The starting design is a 67-residue helical minibinder directed at a transposase IS204/IS1001/IS1096/IS1165 zinc-finger domain-containing protein from Lentilactobacillus rapi. All structures and binding effects described here are inferred by computation, and none is measured.

Target sequence, possibly a single domain: MEELIGQLDANLKVDNLQINHQTIEFWIHSKNSESPCPKCHQYSQKIHGHYIHTIQDLPIQGKTVYLHINVKRFQCTNPQCSVKTFGEYFKFSEPKAQKTKRLVDTIVDLSLDKSSLTAVYDFHQIGIKVKKSSLCNYQKKNSSN

Starting binder: QFNFESEDFSPKDVLADLFVAYALGKKNKEKFKEFVEERSKRYREAGLKEQLEKFEKTAKKLLKKIN

Predicted starting complex, target first:
């Protein structure tokens, strides 16, 4: 299980694990000591706080996987930047995303020859929680590339 | 290794197996092929002929999507 988390980012550490009937939940944090500002792209090492962000990842044995990430909040140290603080950057997700990029990409690829309702039903059966509206939005983003 | 060590070989396991294998193997065609071969072996050894056929048919379709 930790190998799948390490494939998202090698600097992730699992702090706790809970296995339920329908879900597997990980509490994780990053070993990274710095992160780039989303506006000016300068790296900051000044930690200003943290918050929990919950994101869905690939299912494990038909169970829905949630990552509860203790995200560091950094202070932007560029005096010319209008951003004061920002959340830690992760390559595997967009800011405030509810699903990892690898999960979204695979949902899109495996839904293209199905109706949205059929795709949502099938994904739910294998531990992937996705709403029809979300699926439609993901497909629009992918097709505009 | 995509450690799916489960005794459950239901039809939804076929889709689940391929979903994760494709997601992890999208940028590595050889890893996807290795997973397909390993899982096919497990279906064959368990005597799950219909699951094996469905698995291999879907895996072949997904392999065409990997660049």
């Amino acid at each position: 299980m930790e190998e799948l988390i390490g494939q998202l980012d090698a600097n992730l550490k699992v702090d706790n694990l809970q296995i339920n009937h329908q879900t597997i939940e990980f509490w994780i944090h990053s070993k990274n000591s710095e992160s780039p500002c989303p506006k000016c792209h300068q790296y900051s090492q000044k930690i200003h706080g943290h918050y929990i962000h919950t994101i869905q990842d690939l299912p494990i044995q038909g169970k829905t996987v949630y990552l509860h990430i203790n995200v560091k909040r950094f202070q932007c140290t560029n005096p010319q930047c209008s951003v004061k603080t920002f959340g830690e950057y992760f390559k595997f997700s967009e800011p405030k995303a509810q699903k990892t990029k690898r999960l979204v990409d695979t949902i899109v690829d495996l839904s293209l020859d199905k109706s949205s309702l059929t795709a949502v039903y099938d994904f739910h059966q294998i531990g992937i929680k996705v709403k029809k509206s979300s699926l439609c939005n993901y497909q629009k983003k992918n097709s505009s590339n | 290794q995509f450690n799916f060590e489960s005794e459950d070989f239901s039809p939804k396991d076929v889709l689940a197996d391929l979903f994760v294998a494709y997601a992890l193997g999208k940028k590595n065609k050889e890893k996807f092929k290795e997973f397909v071969e390993e899982r096919s072996k497990r279906y064959r050894e368990a005597g799950l002929k219909e699951q094996l056929e469905k698995f291999e048919k879907t895996a072949k379709k997904l392999l065409k999507k990997i660049n």

Binder helix 2 lies against a largely hydrophobic surface. Its F19 sits among target L58, P59, L103, T106, I107, L110, F123, I126 and I128, flanked along the helix by L15, A16, A23 and L24. Binder Y22 and K26 make polar contacts with target D109, while helix 4 meets target D109, L110 and D113. Each design is compared with its parent, the best design so far.

## Design 1: E7A, V14M, L62F

Of the binder residues changed by E7A, V14M and L62F, only L62 consistently touches the target, at L110. The design ranks better and becomes the parent. F62 keeps that contact, and binder Y22 and K65 now also meet target L110. Fuller packing there may help, although no replacement is isolated.

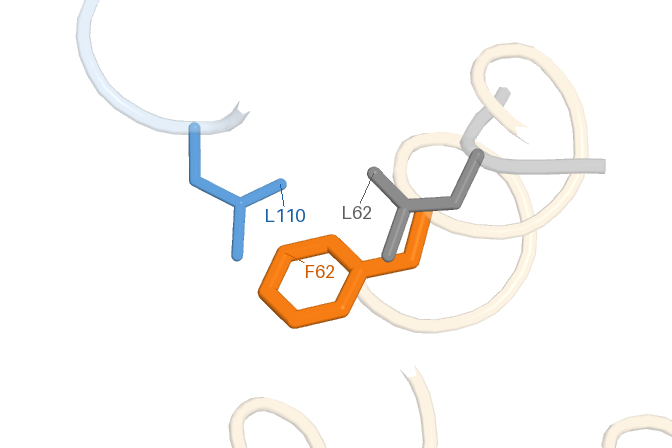
L62F beside target L110, with the old side chain gray, the new one orange and the target blue. Throughout, dashed lines are the polar contacts of just the one model drawn; the text counts only contacts that most of the models share.

## Design 2: F19L, K26M, K65E

F19L shrinks the ring in the hydrophobic pocket, K26M removes a salt bridge to target D109, and K65E reverses a charge beside target L110. Predicted binding is far weaker, and the binder cannot be placed reliably. Both an underfilled pocket and lost charge pairing are plausible causes.

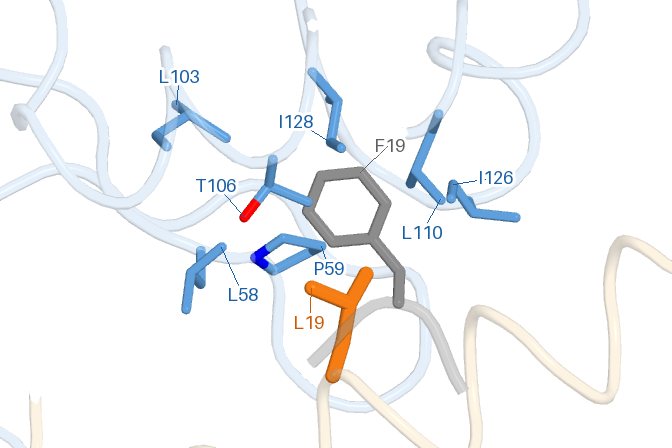
F19L among target L58, P59, L110, I126 and neighbors.

## Design 3: S6F, K12R, F19Y

S6F changes a residue grazing target Q61, K12R one resting against target Q125, and F19Y the pocket residue. This combination ranks worse, with its position on the target uncertain. The tyrosine hydroxyl may be costly to bury among nonpolar side chains.

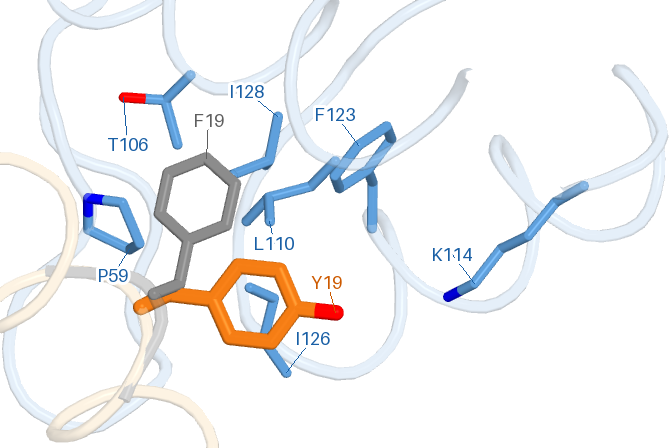
F19Y with target P59, T106, L110, F123 and nearby residues.

## Design 4: L24S, F62L

L24S replaces the leucine against target L4 and L58, while F62L restores the original residue beside target L110. The pair is computed to be strongly unfavorable. No dependable binding mode emerges, perhaps because hydrophobic contact shrinks at two sites at once.

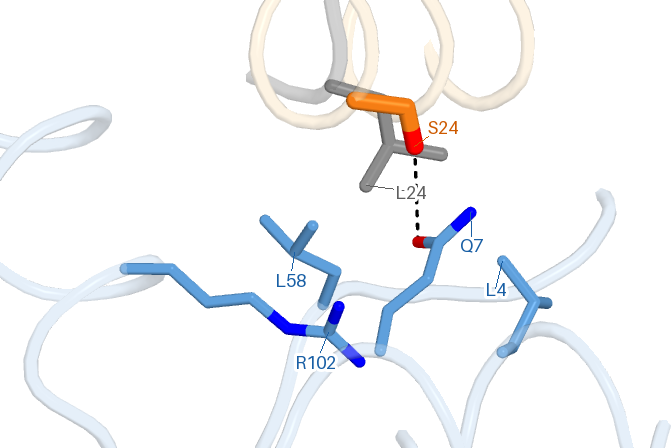
L24S near target L4, Q7, L58 and R102.

## Design 5: F62L

Made alone, F62L removes the ring lying against target L110. The replacement is predicted to be harmful and leaves the binder's placement unclear. In this parent, the larger side chain seems to support the interface.

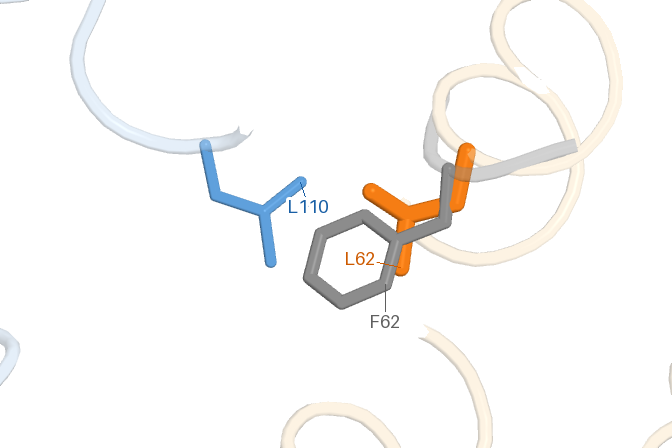
F62L beside target L110, with the variant superimposed on the parent's pose.

## Design 6: L15K, F19Y

L15K puts a charge where leucine touches target I126, and F19Y adds a hydroxyl to the pocket residue. The design ranks far worse and finds no convincing orientation. Both replacements bring polar groups to a nonpolar surface, a likely source of the loss.

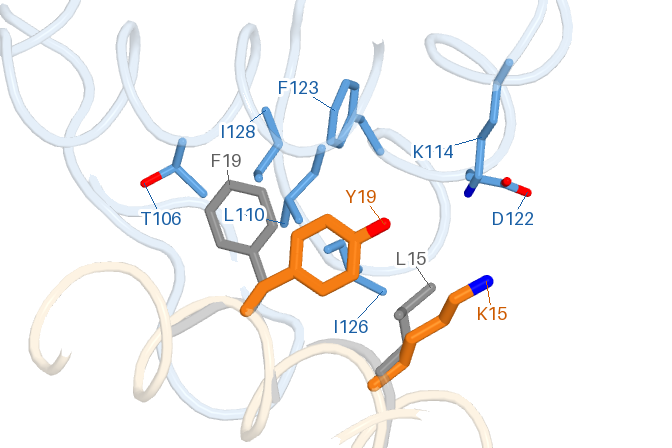
F19Y and L15K near target residues including L110, D122, F123 and I126.

## Design 7: D8Y, A16S, V20T

D8Y alters a residue without a lasting target contact. A16S adds a hydroxyl beside target I126, and V20T adds one beside target L58 and P59. Predicted binding is stronger, and all three carry forward. Y8 rests against target Q61, S16 hydrogen-bonds to the backbone of target G62 and I126, and T20 to that of P59. Small hydroxyl side chains probably suit these loops by satisfying exposed backbone groups without crowding, though the credit cannot be divided.

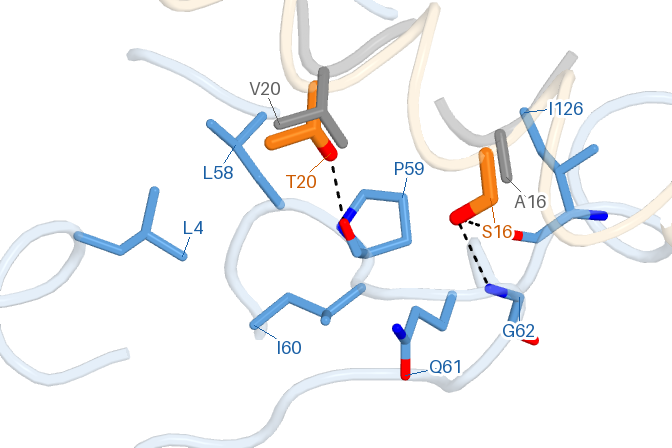
A16S and V20T along target L58 to G62, with L4 and I126.

## Design 8: L15R, F19I, A23Y

L15R changes a residue now only brushing target I126, F19I puts a branched chain in the pocket position, and A23Y enlarges an alanine facing target L58 and T106. The result is predicted to bind far worse. Its contacts cannot be assigned, but tyrosine may be too bulky here and isoleucine a poor substitute for a flat ring.

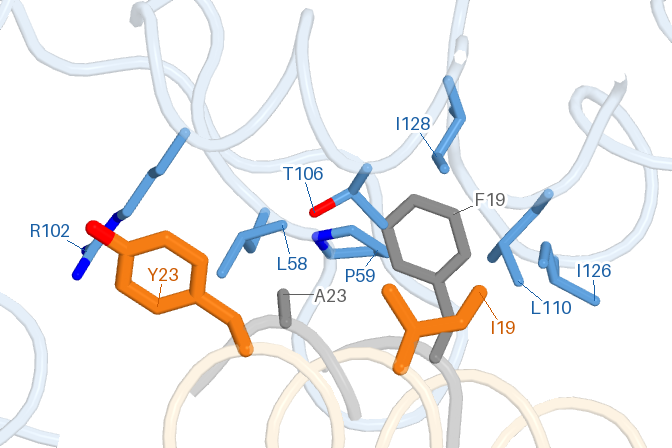
F19I and A23Y among target L58, R102, T106, L110 and neighbors.

## Design 9: F19W

F19W, on its own, enlarges the ring in the target's pocket. It is computed to be strongly unfavorable. Tryptophan reaches the same residues plus target I107, while binder Y8 loses target Q61. The contacts hardly explain so large a loss, which may reflect a poorer fit in shape.

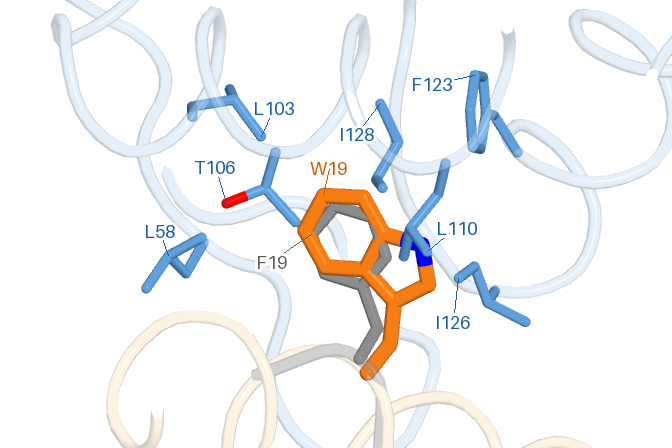
F19W amid target residues including L58, L103, F123 and I128.

## Design 10: S16E, F19M

S16E replaces the serine bonded to the backbone of target G62 and I126, and F19M trades the pocket ring for a flexible chain. Predicted binding is much weaker, with no well-defined complex. Glutamate cannot donate serine's hydrogen bond, and methionine may fill the pocket less well.

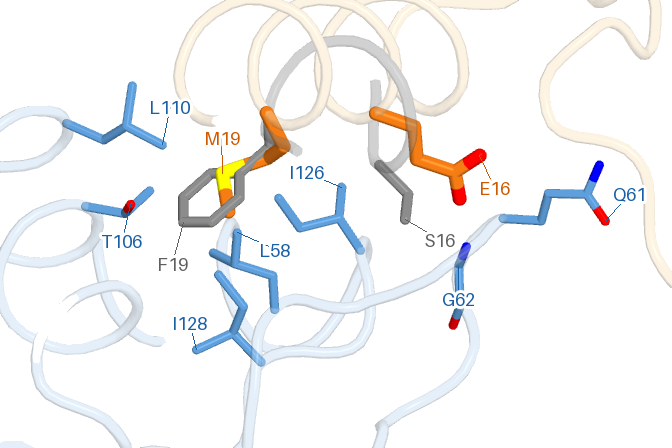
F19M and S16E near target Q61, G62, L110, I126 and neighbors.

## Design 11: A23V, L24V

A23V adds bulk against target L58 and T106, while L24V shortens the side chain meeting target L4 and L58. The design ranks far worse, and its arrangement is unresolved. Valine, branched close to the backbone, tends to destabilize helices and may fit these sites poorly.

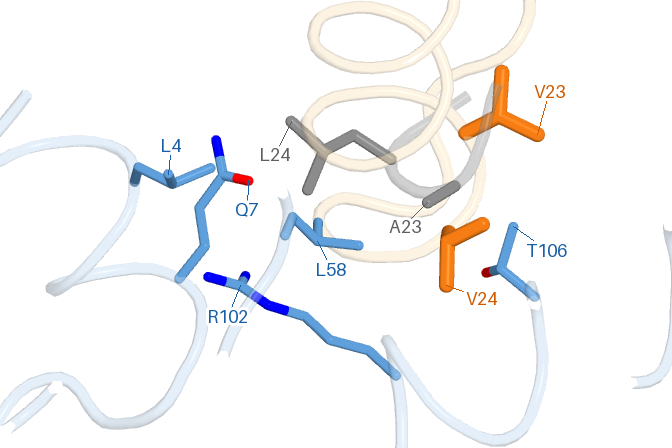
A23V and L24V superimposed on the parent's pose, near target L4, Q7, L58, R102 and T106.

## Design 12: F19Y, K65I

F19Y again alters the pocket residue, now with K65I at the lysine touching target L110. Together they are predicted to be very harmful, and no trustworthy placement results. Every design carrying Y19 has lost ground, which casts suspicion on the hydroxyl without isolating it.

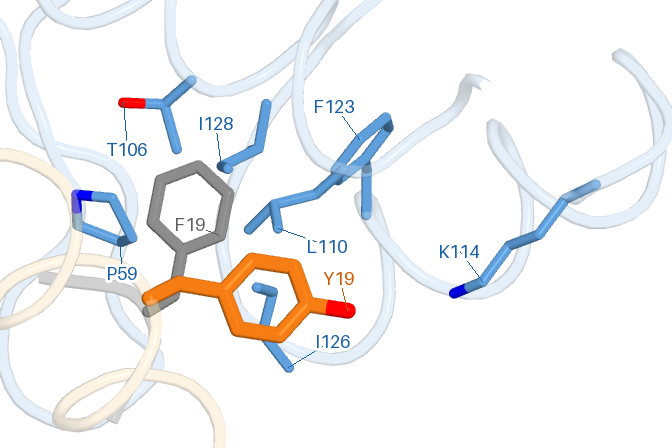
F19Y near target residues including T106, L110, K114 and F123.

## Design 13: D13A

D13A trims an aspartate lying against target Q61. The design ranks far better and becomes the parent. Alanine still touches Q61, so the contacts leave the gain unexplained. It may stabilize helix 2 or avoid the cost of partly burying a charge.

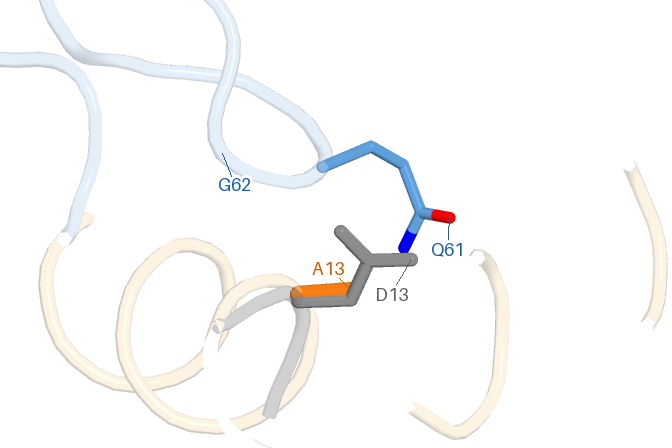
D13A beside target Q61 and G62.

## Design 14: D17Y, K65F

D17Y replaces an aspartate hydrogen-bonded to the side chain and backbone of target Q61, and K65F changes the lysine against target L110. The pair is predicted to bind far worse. F65 meets target L110 and K114, and binder F2 reaches target M1, but Y17 disengages and binder K26 loses its bridge to target D109. The added packing apparently cannot repay the lost polar bonds.

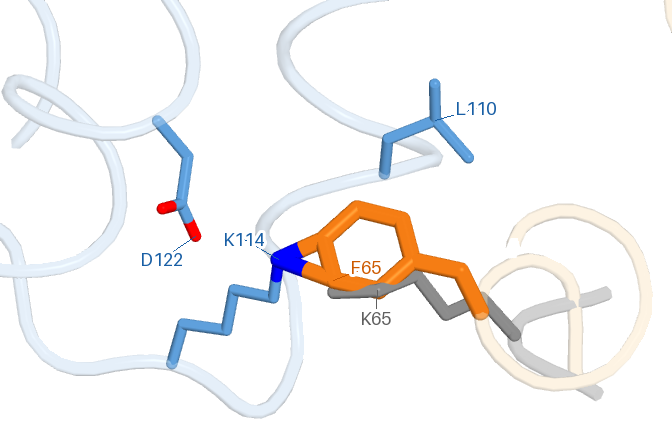
K65F near target L110, K114 and D122, with the parent superimposed on the new pose.

## Design 15: L15G, F62L

L15G removes a side chain skimming target I126, and F62L again reduces the residue against target L110. The combination is computed to be favorable and becomes the parent. Both new residues make only marginal contact. Binder S16 gains contact with target P59 and backbone hydrogen bonds to I60 and Q61, losing the bond to I126. Since F62L alone ranks worse in an earlier parent, glycine may let helix 2 settle against the loop, or intervening changes may make the ring dispensable.

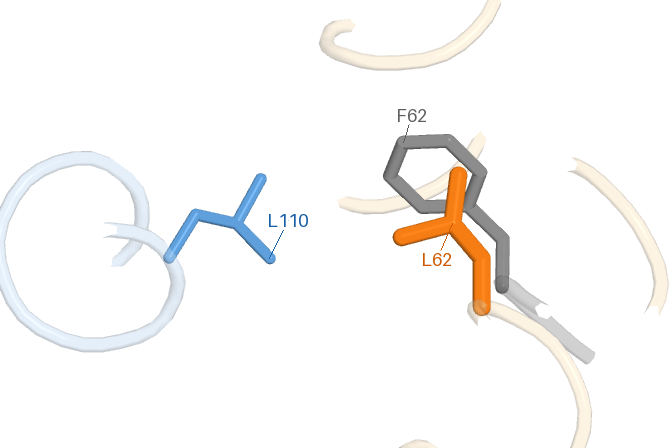
F62L next to target L110.

## Design 16: K12R, D17N, F19S

K12R changes the lysine against target G62 and Q125, D17N neutralizes the partner of target Q61, and F19S strips the ring from the pocket. Predicted binding is far weaker. R12 adds hydrogen bonds to the target backbone at G62, H124 and Q125, and N17 keeps its bonds to Q61, but S19 scarcely reaches the pocket walls. The vacated pocket is the likeliest cause, though binder Y8, Y22 and K65 also lose contacts.

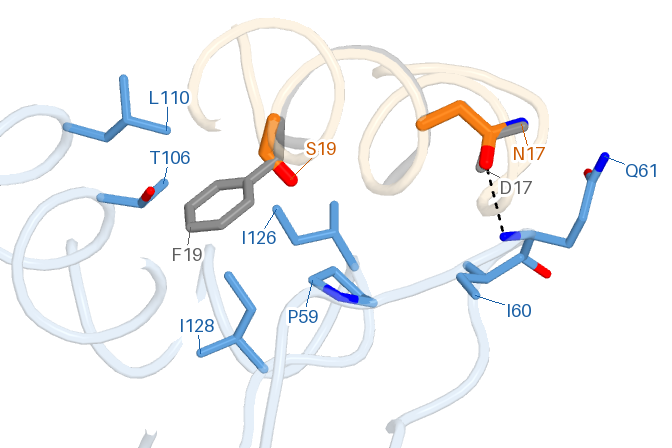
F19S and D17N near target P59, Q61, L110, I126 and neighbors.

## Design 17: A7E, T58K

A7E restores glutamate where alanine lightly meets target Q61, and T58K changes a helix 4 residue with no persistent target contact. The design ranks worse. E7 forms a salt bridge with target K63, but binder S16 and D17 lose backbone hydrogen bonds to target I60 and Q61, respectively. The new bridge may be worth less than a close fit to the loop.

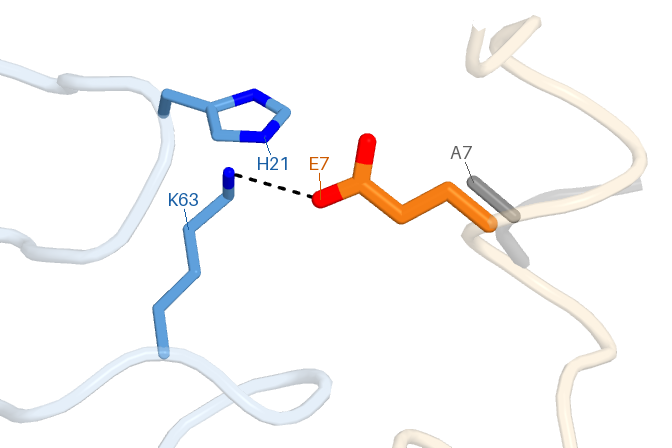
A7E with target H21 and K63.

## The resulting interface

The best overall is design 15, which ranks far better than the start and has a confidently predicted interface. It carries E7A, D8Y, D13A, V14M, L15G, A16S and V20T.

Final binder: QFNFESAYFSPKAMGSDLFTAYALGKKNKEKFKEFVEERSKRYREAGLKEQLEKFEKTAKKLLKKIN

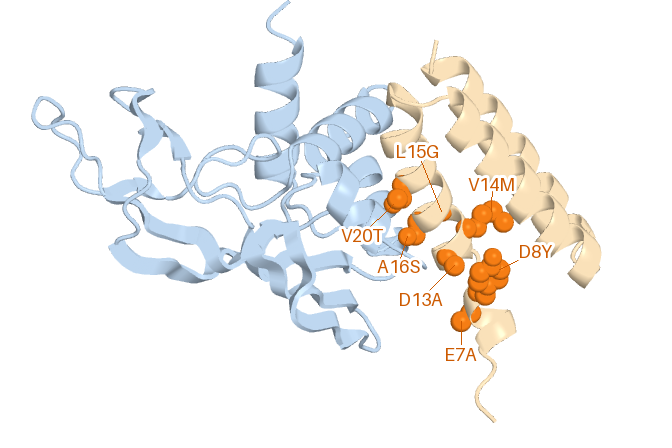
The final complex, with the target pale blue, the binder pale orange and side chains that differ from the start as orange spheres.

The predictions favor phenylalanine at binder position 19 in the target's hydrophobic pocket. Every design with a smaller, larger or more polar residue there ranks lower, although only tryptophan is tested alone. Nearby, they favor a small A23 and a nonpolar L24 against target L58.

Along the target loop from P59 to G62, the preferred side chains are short and able to hydrogen-bond, as in binder S16, T20 and D17, with alanine rather than aspartate at 13. Across the pocket, binder Y22, K26 and K65 complement the acidic target D109. Although the evidence comes from combined replacements, the predictions argue against positive charge at 15, bulk at 16, 17 or 23, a shorter side chain at 24, and loss of the lysines at 26 and 65.